# Minibinder substitutions against a Blastococcus immunity protein

The target is immunity protein 51 of a polymorphic toxin system from Blastococcus.

Target sequence, possibly one domain of the protein: MPLVSYDVAVWAGPRPADDEAAAEQFELFVEVLDDDEPPAPSSAMVAFLEDLLSVLPALDESEDPRSPWATGPEPGDVSGDFAYLTMTYPGAEAALDTVAAVARRHGLVCFDPQDERLL

Starting minibinder sequence: MSEEERRRREEEGRAEMERRFEIILRRIQTPEGREIIRRTLEEFIRRGIYNPERLMRSIPVRLYRLNIRLRRRRREGEEGEER

Predicted starting complex, target first:
């Protein structure tokens, strides 16, 4: 079966030592995303999201072709120090490097859960 | 905290959840992805959770978990036997 989206995770904190450690940290973040009362986004994550959306506009009814997103992203898609970003396959082909570059310029960890590797 | 304010917020939240649901369905084309999105919205409504930010945060995690399951089935070859 084909995959339904191409996703990337971005978070603040120490960069994991390797891809396995990154995958472990990713799973911890993912397990708390459904919490009833998630933490407010940190200022670092808000700054990252604002910068990201300035170059890759959020998904809305206009369906801007520059938007790679399958859902969101919106301020509420960030929880504390963690953002989980979902793209369509054509969107990720066009934009994954940009997402990683924006994350890097903000000093954030960027992780690809499909390939299970740090970006 | 007032009862009327809570009810009003819930009505607004439900309407916003439904609007976002329709936008996402134009982007996610696979039947499995669409099913997860629909079930998530139905679950939130059934539980009385009218919070669009929570809905939007939950959908990517559920899609990720579905993608993991689909990849494991392809590796094991089990998917090809039943169709």
């Amino acid at each position: 079966m084909p995959l339904v989206s191409y996703d990337v995770a971005v978070w603040a904190g120490p960069r994991p030592a390797d891809d396995e450690a990154a995958a472990e940290q990713f799973e911890l973040f993912v397990e708390v995303l459904d919490d009833d009362e998630p933490p407010a986004p940190s200022s670092a994550m808000v700054a990252f999201l604002e910068d990201l959306l300035s170059v890759l506009p959020a998904l809305d009814e206009s369906e801007d072709p520059r938007s790679p997103w399958a859902t969101g992203p919106e301020p509420g898609d960030v929880s504390g120090d963690f953002a989980y970003l979902t793209m369509t396959y054509p969107g990720a082909e066009a934009a994954l490097d940009t997402v990683a570059a924006v994350a890097r310029r903000h000093g954030l960890v960027c992780f690809d859960p499909q390939d299970e590797r740090l970006l | 905290m007032s009862e009327e304010e809570r009810r009003r917020r819930e009505e607004e939240g439900r309407a916003e959840m439904e609007r976002r649901f329709e936008i996402i369905l134009r982007r996610i084309q696979t039947p499995e992805g669409r099913e997860i999105i629909r079930r998530t919205l139905e679950e939130f409504i059934r539980r009385g959770i009218y919070n669009p930010e929570r809905l939007m945060r939950s959908i990517p995690v559920r899609l990720y978990r579905l993608n993991i399951r689909l990849r494991r089935r392809r590796r094991e070859g089990e998917e090809g036997e039943e169709r």

Nothing here is measured at the bench: all structures and effects on binding are a model's predictions.

## Gly33Tyr

Tyrosine replaces Gly33 in the binder's second helix. The starting design cannot be placed reliably on the target, so the glycine has no assignable contacts.

The substitution is predicted to weaken binding. The variant's placement is just as uncertain, leaving no contacts to explain the result. The starting design remains the current lead.

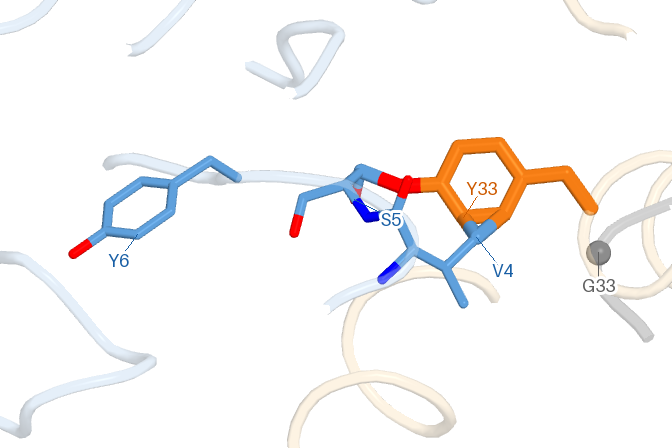
Close-up of Gly33Tyr, with the old side chain in gray, the new one in orange and target Val4, Ser5 and Tyr6 in blue. These views use one predicted model apiece and draw its polar contacts as dashes; some don't hold up in repeat predictions, and the text doesn't count them.

## Ile24Phe/Pro60Lys

Binder Ile24 lies in helix 1 and Pro60 in helix 3. Neither has a known partner in the unplaced starting design.

This variant is expected to be a stronger binder and becomes the current lead. A defined interface appears: Phe24 rests against target Ala70, Thr71 and Thr86, while Lys60 lies along target Tyr84 and hydrogen-bonds to its backbone. The ring may supply nonpolar surface, and removing proline may regularize helix 3, but their contributions cannot be separated.

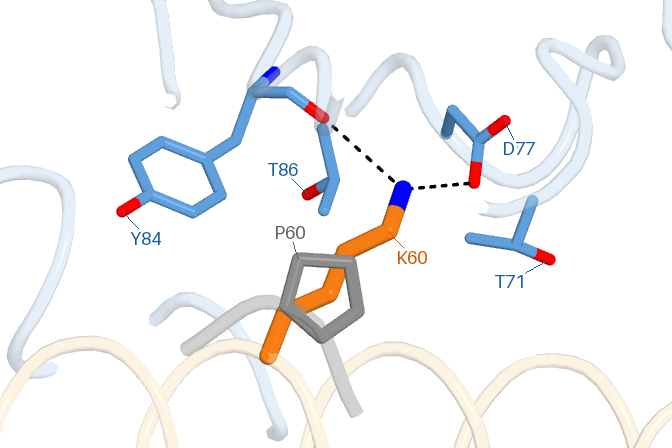
Close-up of Pro60Lys with target Thr71, Asp77, Tyr84 and Thr86.

## Glu53Asp

Binder Glu53, in helix 3, sits against target Gly76. Aspartate keeps the charge and shortens the side chain by one carbon.

The change is predicted to improve binding and is carried forward. Asp53 still touches Gly76. Elsewhere, binder Ile23 gains contact with target Glu63, and binder Glu16 is no longer close to the like-charged target Glu74. The local contact does not explain the gain, which may reflect a small adjustment across the interface.

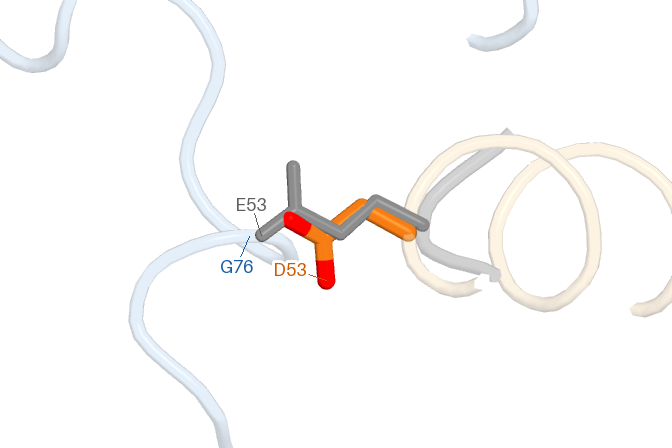
Close-up of Glu53Asp with target Gly76.

## Arg54His/Arg57Ile

Both arginines belong to binder helix 3. Arg54 forms a salt bridge with target Asp36. Arg57 hydrogen-bonds to the backbone of target Leu33 and Asp35 and lies against Leu33, Asp34 and Pro38.

The pair is predicted to impair binding and is dropped. The binder adopts a different pose, with His54 against target Leu59 and making a backbone hydrogen bond to Thr71, and Ile57 against target Ala70. Losing both positive charges probably releases the helix from the acidic loop.

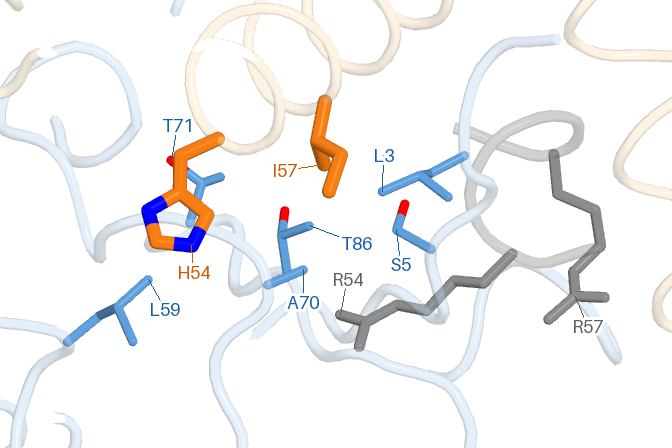
Close-up of Arg54His/Arg57Ile with target Leu59, Ala70, Thr71 and Thr86, the old binder superimposed on the new pose.

## Arg54Asp/Arg65Ser

This variant changes two salt-bridging residues of binder helix 3: Arg54, paired with target Asp36, and Arg65, paired with target Glu27.

It is predicted to be strongly deleterious, and the current lead stands. No reliable binding mode emerges. In the lead's arrangement, Asp54 would face a run of target aspartates and Ser65 could not form a salt bridge, so electrostatics is a plausible cause.

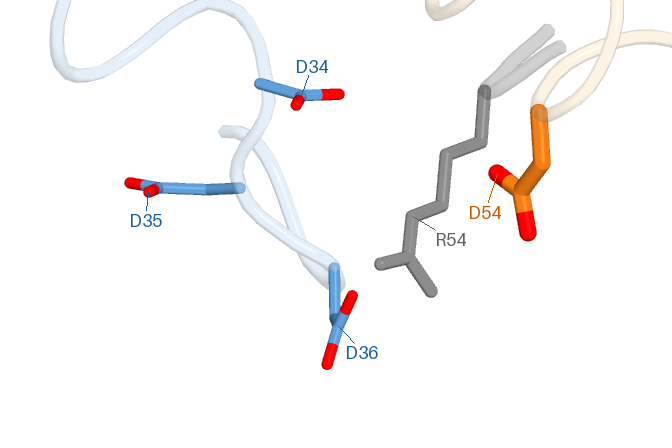
Close-up of Arg54Asp with target Asp34, Asp35 and Asp36.

## Phe24Ser/Thr30Ile

Binder Phe24 covers target Ala70, Thr71 and Thr86. Thr30, in the loop after helix 1, only grazes target Leu3 and Val4.

A weaker binder is expected, so neither substitution is kept. Ser24 merely brushes Ala70 and Thr71, while Ile30 settles against target Pro2 and Val4. Binder Ile23 trades target Glu63 for Asp60, and binder Met56 and Tyr64 reach target Thr71 and Tyr84, respectively. These additions may not compensate for the missing ring.

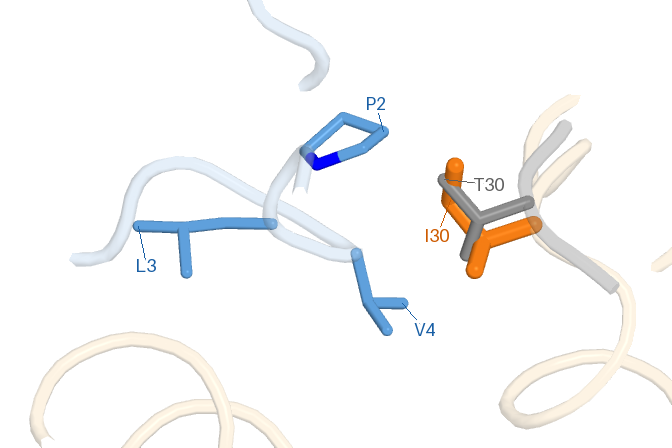
Close-up of Thr30Ile with target Pro2, Leu3 and Val4.

## Arg57Tyr/Arg74Asp

Binder Arg57 engages the target loop spanning Leu33 to Pro38. Arg74, farther along helix 3, hydrogen-bonds to the backbone of target Met1.

Together the substitutions are predicted to weaken binding and are set aside. Asp74 retains a bond to Met1, but the pose shifts. Tyr57 touches target Leu33, Asp77 and Tyr84 and bonds to the backbone of Asp77, Val78 and Ser79. Binder Val61 loses target Leu33, and binder Tyr64 loses target Glu27 and Val30. Tyrosine's new interactions may come at the cost of seating the rest of the helix.

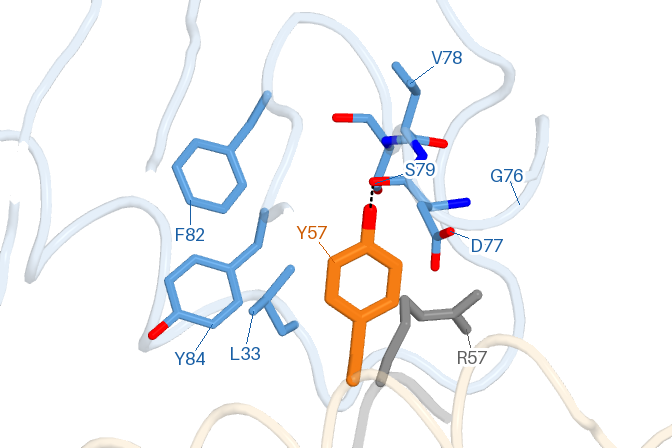
Close-up of Arg57Tyr with target Leu33, Asp77, Val78, Ser79 and Tyr84.

## Arg54Glu

A single substitution reverses the charge of binder Arg54, the salt-bridge partner of target Asp36.

It is predicted to be deleterious and is not adopted. Glu54 has no lasting target contact. Binder Phe24, Asp53 and Arg57 lose target Ala70, Gly76 and Leu33, respectively, although binder Lys60 gains target Thr71 and binder Tyr64 gains target Leu33 and Tyr84. With this position isolated, the likely explanation is that the acidic loop favors a positive partner.

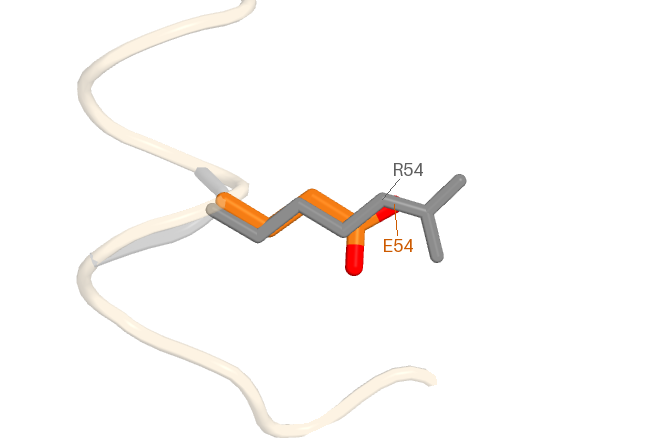
Close-up of Arg54Glu, with the old binder superimposed on the new pose and no target residue near enough to draw.

## Tyr64Met/Leu66Met

In binder helix 3, Tyr64 lies against target Phe26, Glu27 and Val30 and hydrogen-bonds to Glu27. Leu66 touches target Val4.

The methionines are predicted to impair binding, leaving the current lead in place. Met64 keeps Phe26 and reaches target Tyr84 and Pro113, but gives up Glu27 and Val30. Met66 only skims Val4. Binder Ile23 also loses target Leu59, and binder Arg74 its bond to target Met1. Methionine lacks tyrosine's hydroxyl and leucine's branch, and either difference could matter.

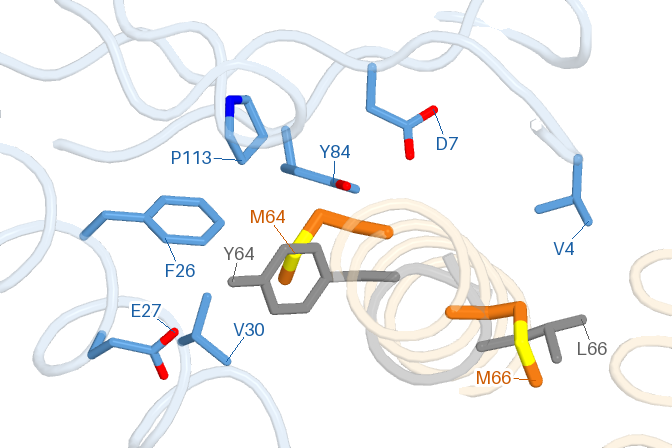
Close-up of Tyr64Met/Leu66Met with target Val4, Phe26, Glu27, Val30, Tyr84 and Pro113.

## Arg57Tyr/Leu66Thr

Tyrosine again replaces binder Arg57, which bonds to the backbone of target Leu33 and Asp35. This time threonine replaces binder Leu66, beside target Val4.

The variant is expected to be a much weaker binder and is discarded. Its position on the target is unresolved. Tyr57 permitted a defined pose when paired with Asp74, so a smaller, more polar residue at 66 may add to the damage.

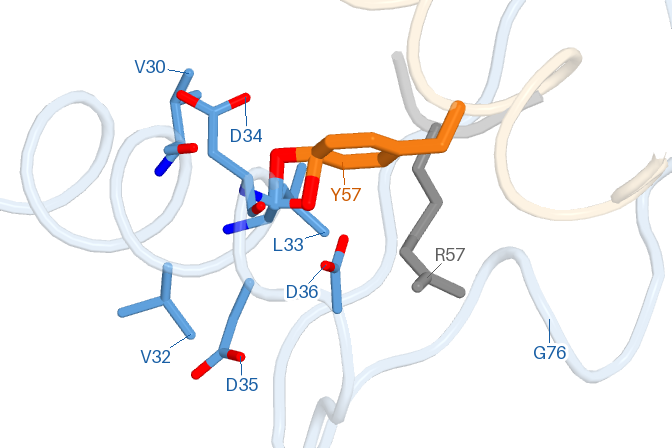
Close-up of Arg57Tyr with target Leu33, Asp34, Asp35 and Asp36.

## Arg27Thr/Arg74Asn

Binder Arg27, in helix 1, lies against target Leu59, Ala70 and Thr88 and hydrogen-bonds to the backbone of Ser67 and Trp69. Binder Arg74 bonds to the backbone of target Met1.

These substitutions are predicted to weaken binding sharply and are not retained. The model finds no dependable placement. Threonine is probably too short to reproduce Arg27's combination of packing and hydrogen bonding, although Asn74 may also contribute.

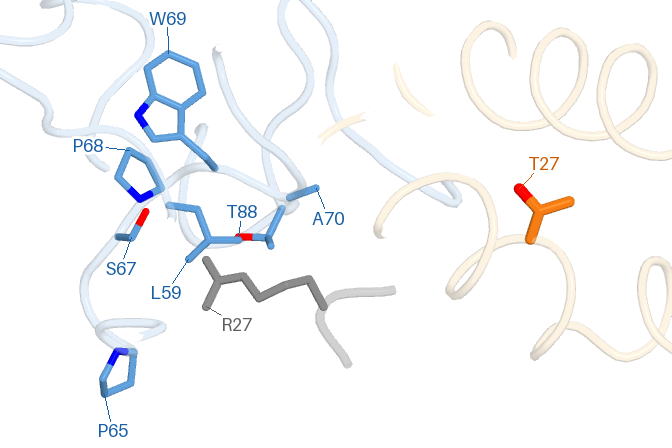
Close-up of Arg27Thr with target Leu59, Ser67, Trp69, Ala70 and Thr88, the variant superimposed on the earlier design's pose.

## Arg26Gln/Lys60Phe

Binder Arg26, in helix 1, forms a salt bridge with target Glu63. In the current lead, binder Lys60 pairs with target Asp77 as well as touching Tyr84 and bonding to its backbone.

The combination is predicted to be deleterious and is left behind. The binder docks differently, with Gln26 lacking a consistent partner and Phe60 against target Leu3. Neutralizing both residues probably removes charge pairs that help orient the helices.

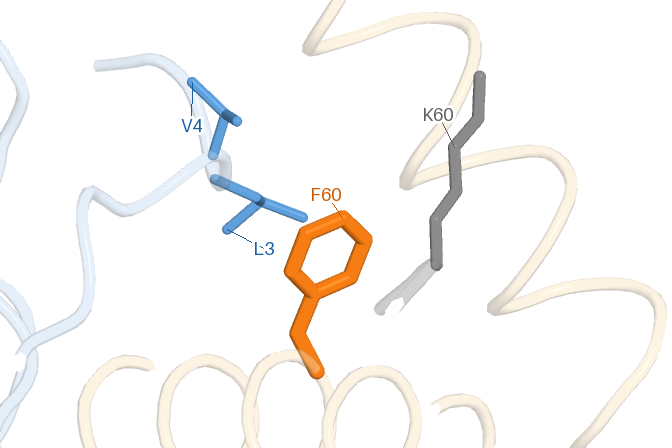
Close-up of Lys60Phe with target Leu3 and Val4, the old binder superimposed on the new pose.

## Arg27Ala/Leu63Arg

Alanine replaces binder Arg27, which bonds to the backbone of target Ser67 and Trp69. Arginine replaces binder Leu63, a helix 3 residue against target Val4.

The variant is predicted to impair binding severely, so the current lead is unchanged. No trustworthy pose remains. Like threonine, alanine presumably cannot span the site that Arg27 fills, and Arg63 would put a charge beside a nonpolar valine. Either could account for the loss.

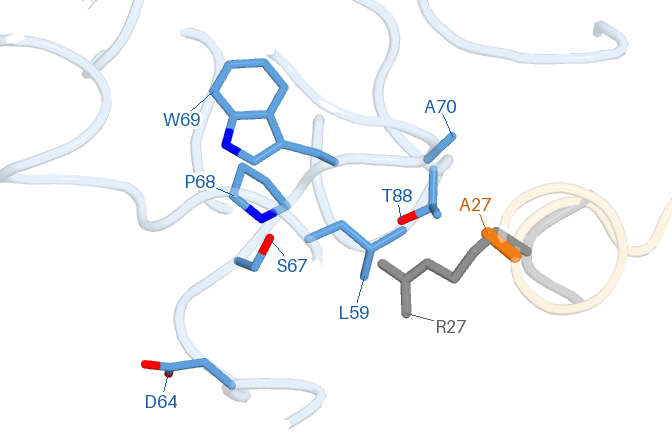
Close-up of Arg27Ala with target Leu59, Ser67, Trp69, Ala70 and Thr88.

## Val61Ile

Binder Val61, in helix 3, nestles against target Val30 and Leu33. Isoleucine adds one carbon.

This substitution is predicted to weaken binding and is not kept. Ile61 retains only Leu33. Binder Tyr64 exchanges its packing with target Glu27 and Val30 for Pro113, and binder Ile23 loses target Glu63. The site seems closely fitted to valine, with extra bulk disturbing neighboring contacts.

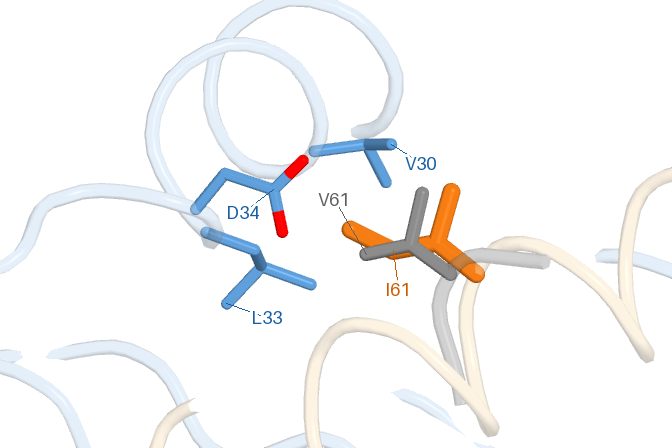
Close-up of Val61Ile with target Val30, Leu33 and Asp34.

## Phe24Tyr/Lys60Pro

Binder Phe24, against target Ala70, Thr71 and Thr86, gains a hydroxyl. Binder Lys60, which engages target Asp77 and Tyr84, reverts to proline.

A far weaker binder is expected, and the variant is dropped. As with the starting design, which also has Pro60, the model cannot settle on a placement. Proline removes the charge and may distort helix 3, while any cost of the hydroxyl cannot be judged separately.

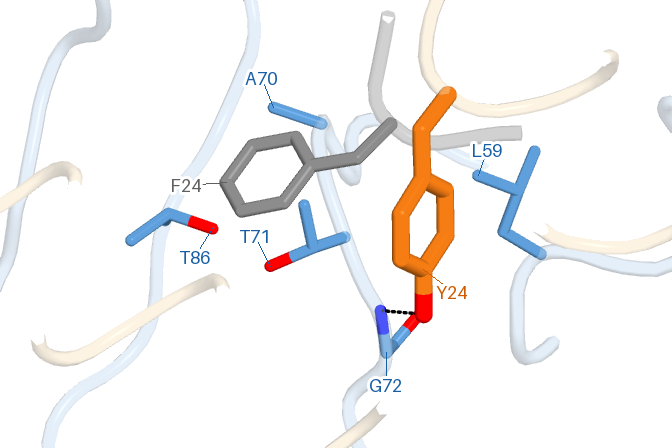
Close-up of Phe24Tyr with target Leu59, Ala70, Thr71 and Thr86.

## Arg57Leu/Asn67Val

Binder Arg57 bonds to the backbone of target Leu33 and Asp35. Binder Asn67, in helix 3, touches target Leu3 and bonds to the backbone of Val4 and Ser5.

The pair is predicted to be highly deleterious and goes no further. The complex has no well-defined arrangement. Neither new side chain can hydrogen-bond, which probably loosens helix 3 at both sites.

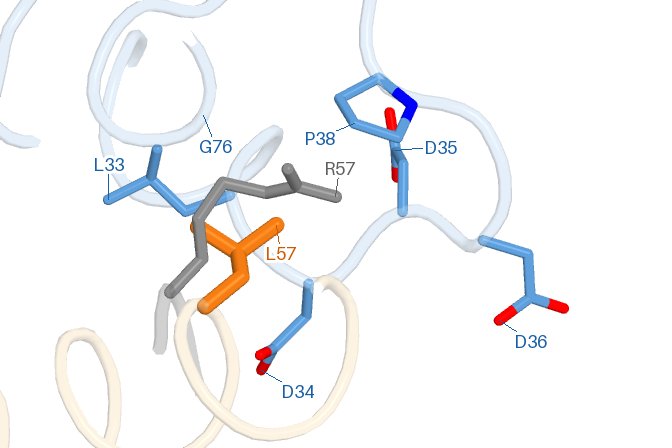
Close-up of Arg57Leu with target Leu33, Asp34, Asp35, Asp36 and Pro38.

## Thr30Asn/Asn67Gln

Both binder positions face the target's N-terminal segment. Thr30 lightly contacts target Leu3 and Val4, while Asn67 touches Leu3 and bonds to the backbone of Val4 and Ser5.

The variant is predicted to strengthen binding and becomes the current lead. Asn30 bonds to the backbone of target Pro2, and both new residues lie against Val4. Gln67 bonds to the Ser5 backbone and to the side chains of Ser5 and Asp7, though binder Arg71 loses its bond to the backbone of target Gln114. Amides seem to suit this segment, but neither substitution can be credited alone.

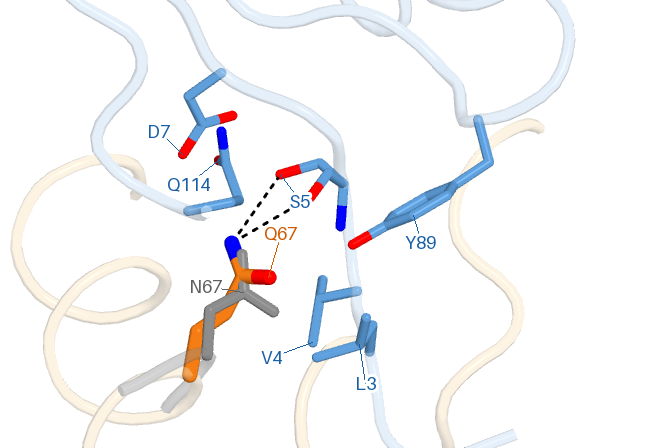
Close-up of Asn67Gln with target Leu3, Val4, Ser5 and Asp7.

## Arg14Leu/Ile68Lys

Binder Arg14, in helix 1, has no persistent target contact. Binder Ile68, in helix 3, just reaches target Glu27.

These changes are predicted to be beneficial, and both join the current lead. Leu14 also lacks a steady partner, whereas Lys68 forms a salt bridge with Glu27. Binder Glu16 again comes near target Glu74. The new charge pair is the likeliest source of the gain, though Leu14 could act through the binder's own fold.

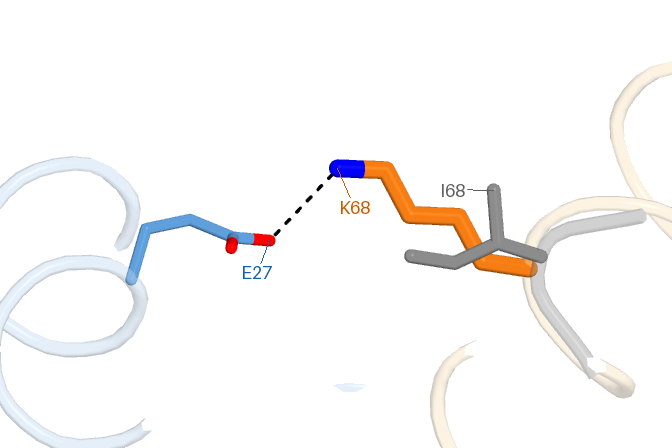
Close-up of Ile68Lys with target Glu27.

## Gln29Glu/Arg65Tyr

Neither Gln29, in the binder loop after helix 1, nor Arg65, in helix 3, makes a sustained target contact in the current lead.

The pair is predicted to be roughly neutral and is not carried forward. Glu29 still has no regular partner, while Tyr65 hydrogen-bonds to target Glu27 and touches Val30. These contacts may add little because binder Tyr64 and Lys68 already engage that patch.

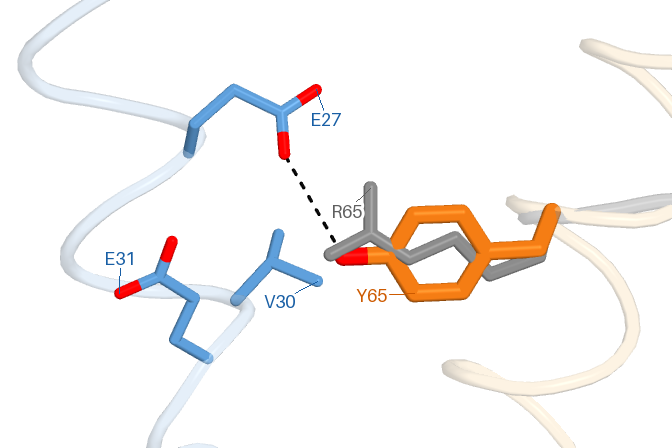
Close-up of Arg65Tyr with target Glu27, Val30 and Glu31.

## The resulting design and the target's preferences

The best design overall carries Arg14Leu/Ile24Phe/Thr30Asn/Glu53Asp/Pro60Lys/Asn67Gln/Ile68Lys. It has a confidently modelled interface and is expected to be a much stronger binder than the starting design.

Final minibinder sequence: MSEEERRRREEEGLAEMERRFEIFLRRIQNPEGREIIRRTLEEFIRRGIYNPDRLMRSIKVRLYRLQKRLRRRRREGEEGEER

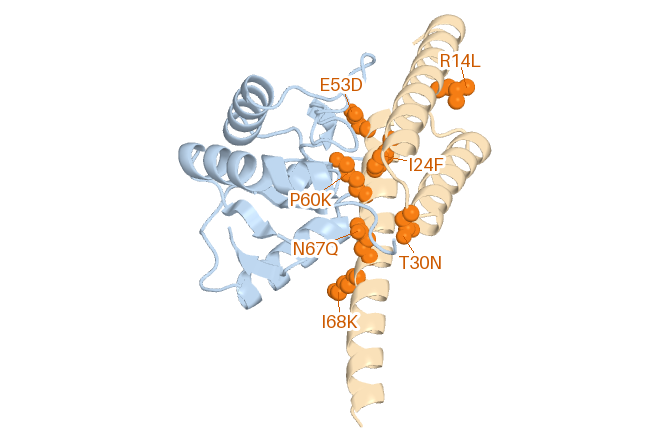
The whole final complex, with the target in pale blue, the binder in pale orange and side chains that differ from the start as orange spheres.

The predictions favor positive side chains facing the target's acidic residues: binder Arg26 at target Glu63, Arg54 at Asp36, Lys60 at Asp77 and Lys68 at Glu27. They also favor long hydrogen-bond donors at exposed loop backbone, with binder Arg27 reaching target Ser67 and Trp69, and binder Arg57 reaching target Leu33 and Asp35.

Between these polar contacts, the preferred side chains fit by shape. Binder Phe24 covers target Ala70, Thr71 and Thr86, binder Val61 fits against target Val30 and Leu33, and binder Tyr64 combines packing with a hydrogen bond to target Glu27. Around target Val4 and Ser5, the favored arrangement is nonpolar binder Leu63 alongside the amides Asn30 and Gln67. At binder position 53, aspartate is preferred to glutamate beside target Gly76.

The clearest things to avoid are a negative charge at binder position 54 and the extra bulk of isoleucine at 61, each tested alone. Paired substitutions also argue, less directly, against shortening Arg27, replacing Arg57 with a nonpolar or aromatic residue, shrinking Phe24, putting proline at 60, or stripping the hydrogen-bonding groups from 64 and 67. Across these variants, new contacts are generally not predicted to pay off when they displace the ones that hold helices 1 and 3 on the target.